# A helical minibinder against a bacterial MerR-type domain

The target was a bacterial HTH MerR-type domain-containing protein, and the binder was a 94-residue miniprotein.

Target sequence: MANSKTIIHHSLFAEKEVEMDKKERQRRGLLKIGEVAKLCGVPKSTIRYYTDMGILKYVARTPGGVRLYPARETLMKMEMIKSLNKRRFTLKEIIEKLKK

Starting binder sequence: MSKLEKEVLKFMMDAFTEAVEDLEEAVERNASDEEAEKIIEKYANELEKFLKEKGVSEKDAKHIVEVFKESSSLYHLLLKAEHAAEEAEKEGSQ

Backbone model:
Amino acid sequence: MANSKTIIHHSLFAEKEVEMDKKERQRRGLLKIGEVAKLCGVPKSTIRYYTDMGILKYVARTPGGVRLYPARETLMKMEMIKSLNKRRFTLKEIIEKLKK
Amino acid sequence: MSKLEKEVLKFMMDAFTEAVEDLEEAVERNASDEEAEKIIEKYANELEKFLKEKGVSEKDAKHIVEVFKESSSLYHLLLKAEHAAEEAEKEGSQ
Repeated sequence: MANSKTIIHHSLFAEKEVEMDKKERQRRGLLKIGEVAKLCGVPKSTIRYYTDMGILKYVARTPGGVRLYPARETLMKMEMIKSLNKRRFTLKEIIEKLKK
Repeated sequence: MSKLEKEVLKFMMDAFTEAVEDLEEAVERNASDEEAEKIIEKYANELEKFLKEKGVSEKDAKHIVEVFKESSSLYHLLLKAEHAAEEAEKEGSQ
């Protein structure tokens, strides 16, 4: 059960935390699991599967319990998975994924 | 995905995680590109050894190691670009 401080902080800044948390997450280079899935073009269940396998690692959770992933490392690992089925991968594709 | 494919992927990604940590440290201290290449080669050699131990064909092992090296080298390039941008931002704020 979450302690009362955590619950109070979450409810006090619900709207501002979402915007501030999103801005802060982007500044720190952290992505929610849904953002990872969207950028990679895969279902969230695929990201969960790789997390459960220990391939992807989340480093924090939002106050609502949503997993946060380091963007650069996570997107690069997903690109490596795609590259194992291809003979080539391009710098452009990786740069575009990391800019978002 | 076969059991072997899962084991290979896990080892490769763990090696990439460790390579990333060493490359980040190297970039922070402005290490040379040669030192970064040696870091990548160290983990690539460990990956290659693992693949041989698991009985992965020489052709498949070469492909997997090449993907690992290319990805690690690209990550190093991105780290340098961000480090340079951070240093330029500090100078501009002075």

The site centred on a helical stretch of the target, where hydrophobic M76, M80, I81 and L84 lay among charged R72, E73, K77 and R87. Target M53, G54 and I55 formed an adjoining patch. Binder helix 1 presented L9, M12, M13 and F16 to this surface, while helix 3 supplied I64, V67, S71 and L74. Binder T17 hydrogen-bonded to target E73 and K77, and binder E82 formed a salt bridge with target R72.

All structures and effects on binding described here were computational predictions, not measurements. Each variant was built on the template, the best design up to that point, and compared with it.

## E70P

E70P lowered the predicted affinity. Binder E70, in helix 3, had made no steady target contact, yet the proline variant could not be placed confidently on the target. Proline lacks the amide hydrogen needed for helical hydrogen bonding, so it probably disturbed the helix carrying V67 and S71.

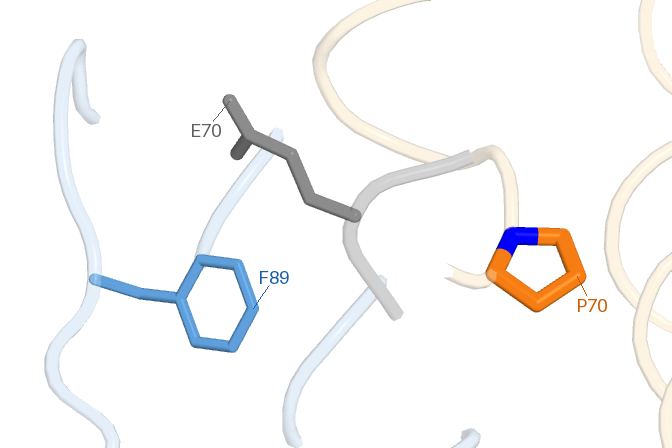
E70P laid onto the template's pose near target F89, with the old side chain gray, the new one orange and target residues blue. In every panel, a dashed line is a polar contact in that particular model; some don't hold up in repeat predictions, and the text doesn't count them.

## K6M/K10E/V67Y

Predicted affinity fell with K6M/K10E/V67Y, and the binding mode became uncertain. In helix 1, K6 had rested on target M53 and K10 on G54. In helix 3, V67 had fitted against target M80, S83 and L84. Tyrosine may have been too bulky there, although the changes to the lysines could also have been responsible.

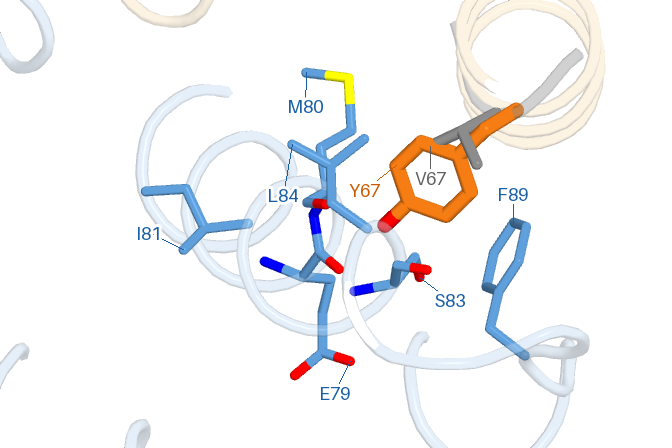
V67Y laid onto the template's pose, among target residues including M80, S83 and L84.

## H63F

With H63F, predicted affinity was much higher. The histidine in helix 3 had only grazed target S83 and L84, whereas phenylalanine packed against L84 and R87. A nonpolar ring plausibly suited both the leucine and the long arginine side chain. Binder F16 also gained contact with target E73, and this variant became the template.

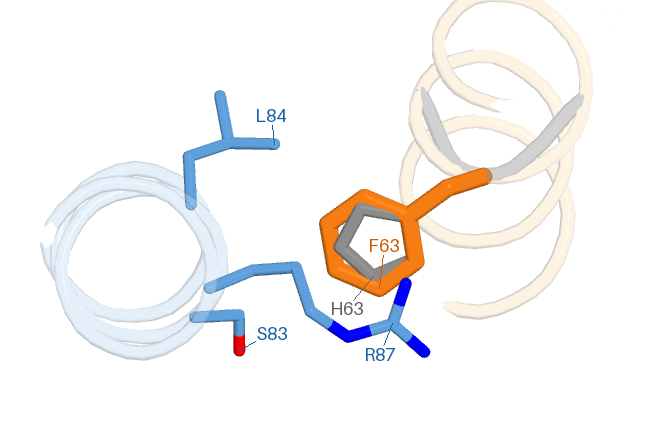
H63F beside target S83, L84 and R87, with the old binder laid onto the new pose.

## L74Q

L74Q left the predicted affinity essentially unchanged. Leucine in helix 3 had packed on target M76, which the more polar glutamine merely brushed. Close hydrophobic packing at this position therefore seemed dispensable, and the template was kept.

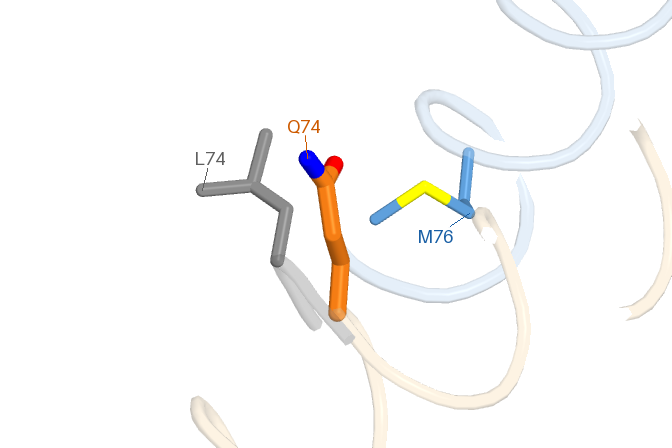
L74Q beside target M76.

## S71G/L74Y

The predicted affinity of S71G/L74Y was about level with the template's. Glycine gave up the serine's packing on target M80, keeping only light contact with M76 and M80, while tyrosine took over the leucine's contact with M76. Either both helix 3 changes were tolerated or their effects cancelled. Neither was adopted at this step.

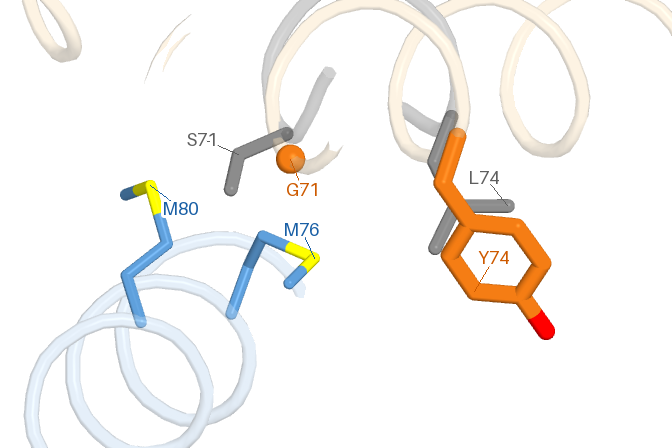
S71G/L74Y with target M76 and M80.

## L9Q/F63W/E89L

L9Q/F63W/E89L had a much lower predicted affinity, with no reliable pose. Glutamine put a polar amide where binder L9 had met target I55 and I81, and tryptophan enlarged the ring that had lain on target L84 and R87. Either could have spoiled a hydrophobic fit. Binder E89, in helix 3, had made no lasting contact.

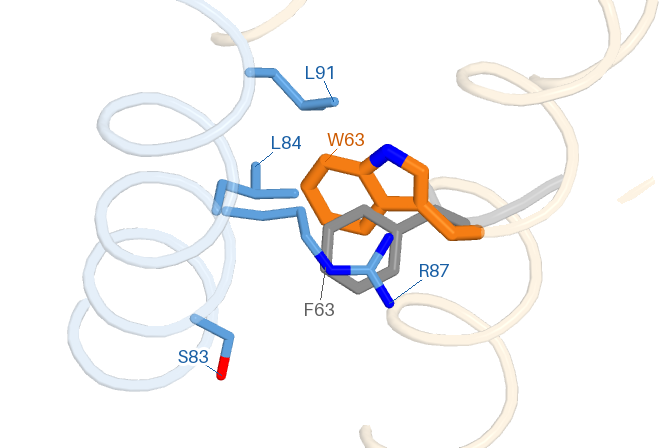
F63W laid onto the template's pose near target S83, L84, R87 and L91.

## V20N/F63Q/S71V

A large drop in predicted affinity followed V20N/F63Q/S71V, and the model could not settle on a complex. Binder V20 had touched target E73, F63 had covered L84 and R87, and S71 had met M80. Given the earlier gain from phenylalanine, losing that ring was a likely cause, though the polar asparagine or the bulkier valine may have contributed.

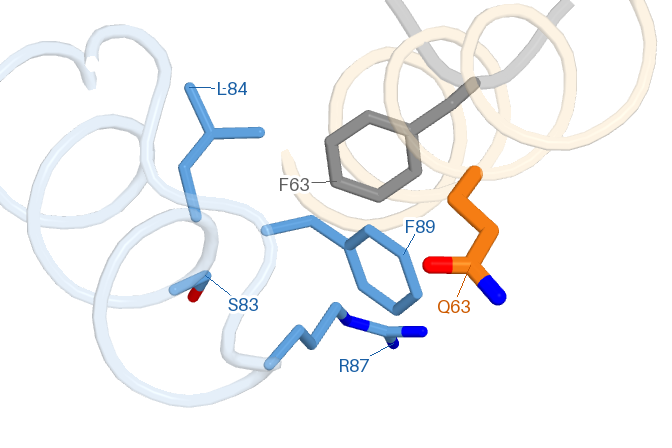
F63Q with target S83, L84, R87 and F89.

## M1F/E5I

For M1F/E5I, predicted affinity was far lower and the pose unresolved. The binder's terminal M1 had skimmed target Y49, Y50 and M53, while E5 in helix 1 had formed a salt bridge with target R88. The pair removed that charge and made the binder's end more hydrophobic, but the two effects could not be separated.

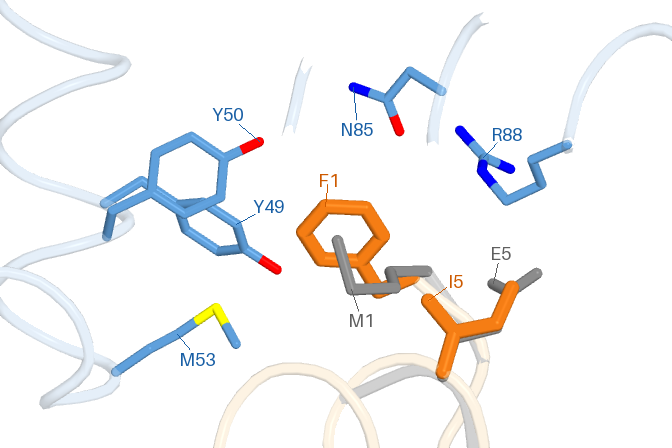
M1F/E5I laid onto the template's pose near target Y49, Y50, M53, N85 and R88.

## V67A/L74A

V67A/L74A sharply reduced the predicted affinity and left no trustworthy pose. Both mutations shortened side chains on the binding face of helix 3, where V67 had met target M80, S83 and L84, and L74 had met M76. Since position 74 had tolerated glutamine, lost packing at 67 was the likelier explanation, although alanine was not tested alone at either.

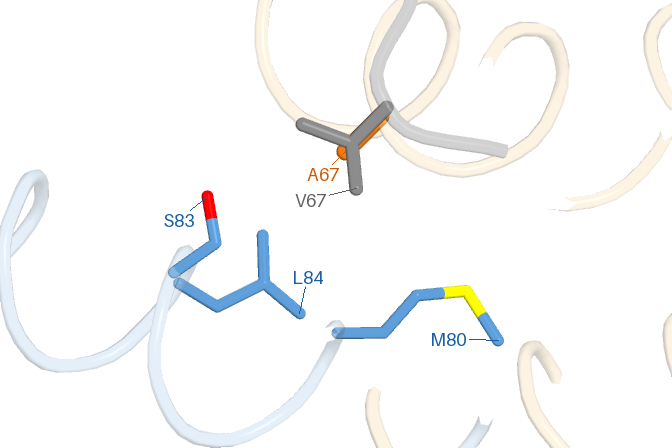
V67A facing target M80, S83 and L84.

## D14A/Y75L/L78E

Predicted affinity was lower for D14A/Y75L/L78E. Alanine lost the faint contacts of binder D14 with target G54 and K57. In helix 3, Y75 had packed on target R72 and E73, whereas leucine met R72 and M76, and E78 replaced leucine's packing on R72 with a salt bridge. Binder K10 gained target M53, but L9 lost I81. The new ion pair, perhaps weakened by exposure to water, apparently did not offset the losses.

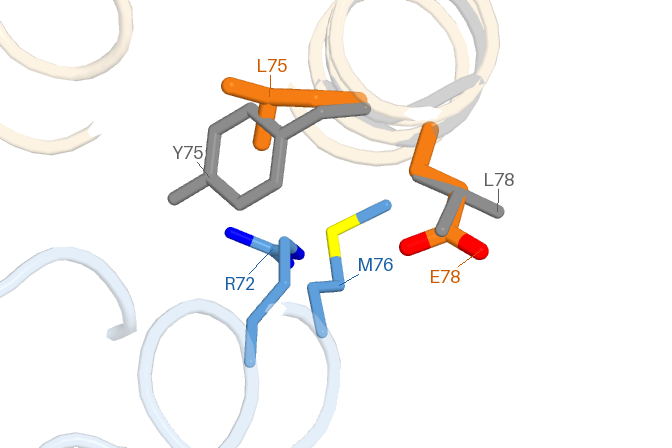
Y75L/L78E with target R72 and M76, the old binder laid onto the new pose.

## I64T/L74F

I64T/L74F also gave a lower predicted affinity. Threonine touched target L84 as lightly as isoleucine had in the template, and phenylalanine packed on target M76 as leucine had. These contacts did not explain the decline. One possibility was that threonine, a poorer helix former, supported helix 3 less well.

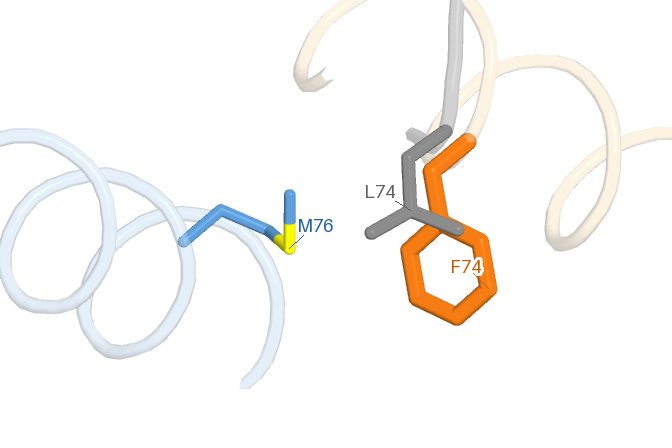
L74F against target M76.

## M1F/D60N

With M1F/D60N, the predicted affinity went down. Phenylalanine packed on target Y49 and Y50, which methionine had only skimmed, while binder position 60 in helix 3 remained in marginal contact with target L91. Binder L9, however, lost target I81. The added aromatic contact may have come at the expense of more central packing, though the loss of the aspartate's charge could also have mattered.

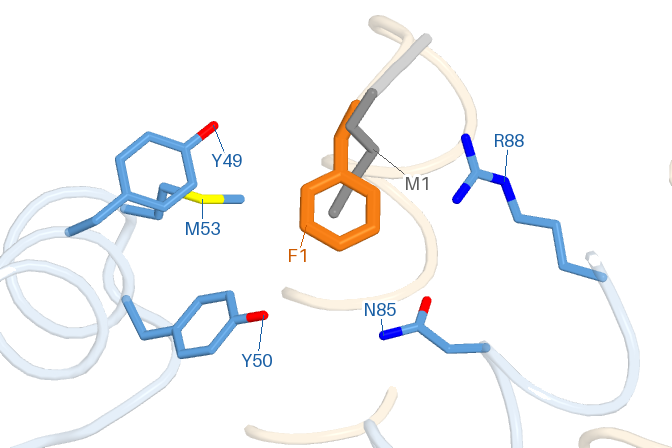
M1F near target Y49, Y50, M53, N85 and R88.

## E70K/S71G

E70K/S71G raised the predicted affinity. Neither glutamate nor lysine at binder position 70 held a steady target contact, glycine only brushed target M76 and M80, and binder M13 lost target I81, so the contacts did not account for the gain. S71G had brought no improvement alongside L74Y, which suggested a role for the charge reversal without proving it. Both mutations entered the template.

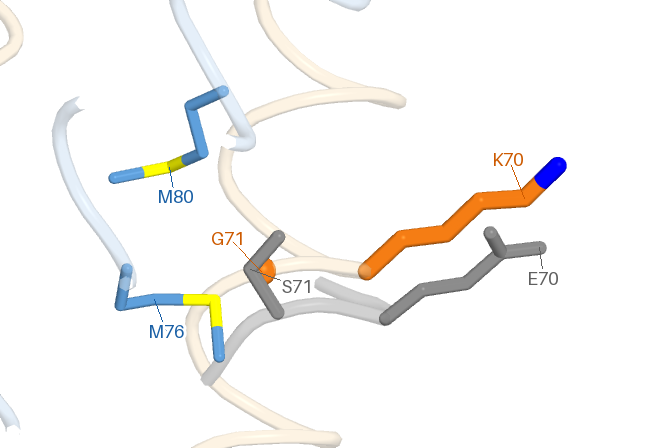
E70K/S71G with target M76 and M80.

## K10S/V20L/Y75W

Predicted affinity dropped steeply with K10S/V20L/Y75W, and no dependable pose emerged. Serine shortened binder K10, which had lain on target G54, and leucine enlarged V20 at the edge of target E73. Binder Y75 had packed on target R72 and E73 and hydrogen-bonded to R72. Larger side chains at both 20 and 75 may have crowded the area around E73.

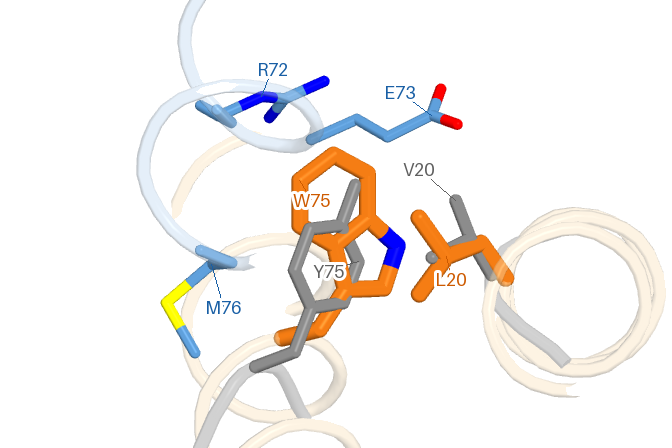
V20L/Y75W near target R72, E73 and M76.

## T17S/S57P/L78I

The predicted affinity of T17S/S57P/L78I was higher. Serine kept the hydroxyl in helix 1 and its hydrogen bonds to target E73 and K77. In helix 3, isoleucine packed on target R72, where leucine had only grazed M76. Proline made no steady target contact but may have stiffened the binder's loop before helix 3. No mutation could be credited alone, and all three were carried forward.

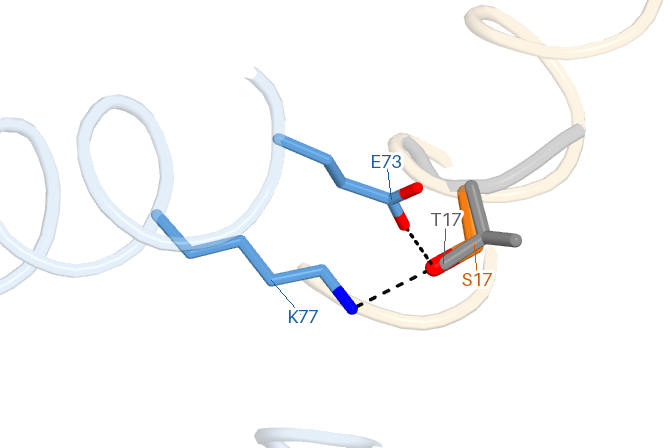
T17S with target E73 and K77.

## E5A

E5A made no appreciable difference to the predicted affinity. In this template, binder E5 had packed against target R88, whereas alanine contacted target I95. An acidic side chain at this edge of the interface thus appeared unnecessary, but the template retained E5.

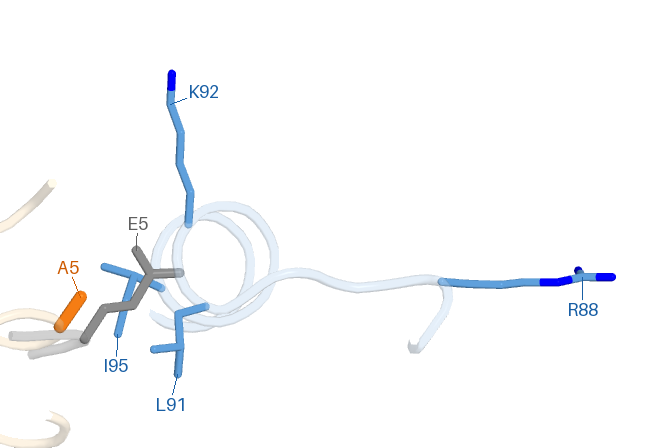
E5A near target R88, L91, K92 and I95.

## F16L/Y43V/E82R

F16L/Y43V/E82R was predicted to have far lower affinity, and its placement was uncertain. Leucine replaced a binder ring that had spanned target E73, M76, K77 and M80. Arginine put a like charge where binder E82 had paired with target R72. Binder Y43, in helix 2, had no steady target contact but might have supported the fold. Each change offered a plausible cause.

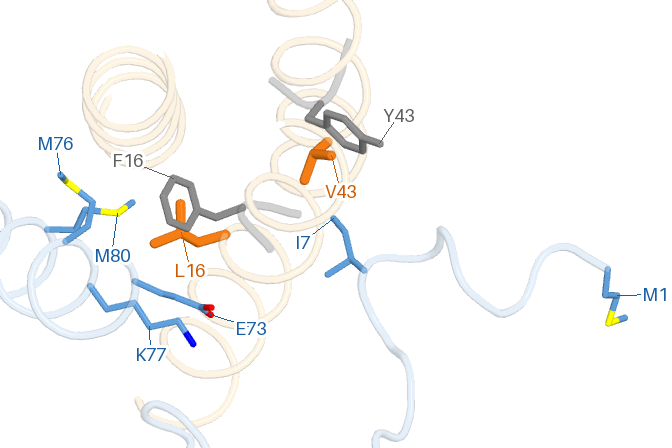
F16L/Y43V with target residues including E73, M76, K77 and M80.

## E5D/K10D/M13W

Much lower predicted affinity accompanied E5D/K10D/M13W, again without a credible pose. Binder M13 had nestled among target I55, K77, M80 and I81, where a large, rigid tryptophan may not have fitted. The aspartates replaced side chains resting on target R88 and G54, and could also have weakened helix 1.

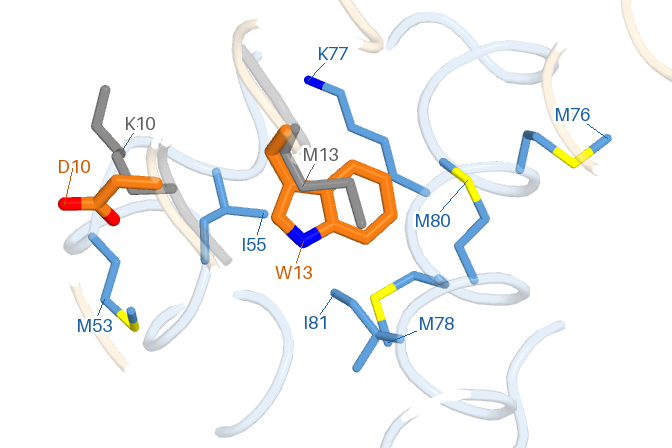
K10D/M13W laid onto the template's pose near target residues including I55, K77, M80 and I81.

## E18R

Predicted affinity stayed about the same with E18R. Neither side chain at this helix 1 position made steady contact with the target, which probably explained why reversing the charge mattered so little. The mutation was not kept.

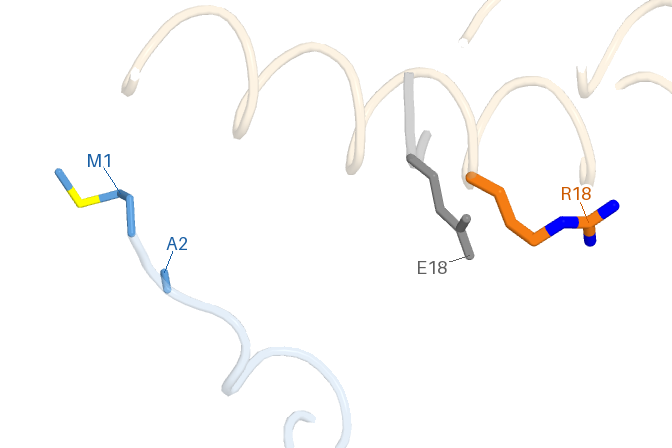
E18R with target M1 and A2.

## The final design

The best design combined T17S/S57P/H63F/E70K/S71G/L78I. Its predicted affinity was much higher than that of the starting binder, and its interface was modelled with confidence.

Final binder sequence: MSKLEKEVLKFMMDAFSEAVEDLEEAVERNASDEEAEKIIEKYANELEKFLKEKGVPEKDAKFIVEVFKKGSSLYHLILKAEHAAEEAEKEGSQ

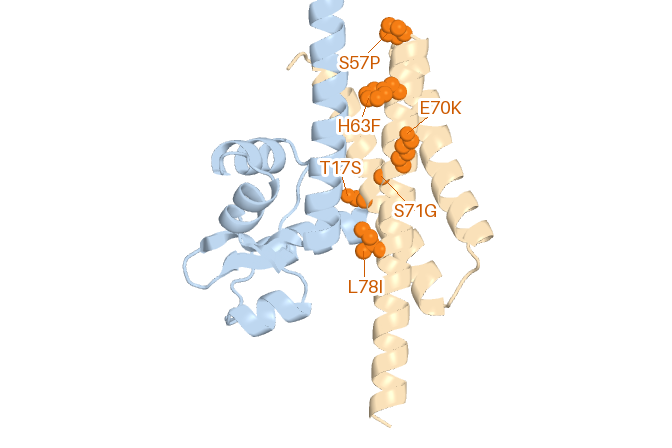
The final complex, with the target pale blue, the binder pale orange and side chains that differ from the start as orange spheres.

## What the target wants from a binder

The predictions favored a hydrophobic face built from two helices. Binder L9, M12, M13 and F16 covered target I55, M76, M80, I81 and L84, while the compact V67 fitted against M80, S83 and L84. The clearest preference was for phenylalanine at binder position 63, over target L84 and R87, the only gain traced to a single mutation.

Around this core, the favored design placed a small hydroxyl side chain at position 17 to hydrogen-bond with target E73 and K77. Binder Y75, I78 and L79 packed on target R72, which also paired with the acidic E24 and E82, and binder D14 paired with target K57. K70 with G71, and a loop proline at 57, belonged to favorable combinations. Positions 5, 18 and 74 each accepted a different kind of side chain with little predicted effect.

The predictions argued against proline at position 70 within helix 3. They also disfavored variants that made L9 polar, enlarged M13, shrank F16, replaced F63, resized V67, put phenylalanine at position 1 or set a positive charge at 82 opposite target R72. Those changes all came with other mutations, so each remained a caution rather than an isolated effect.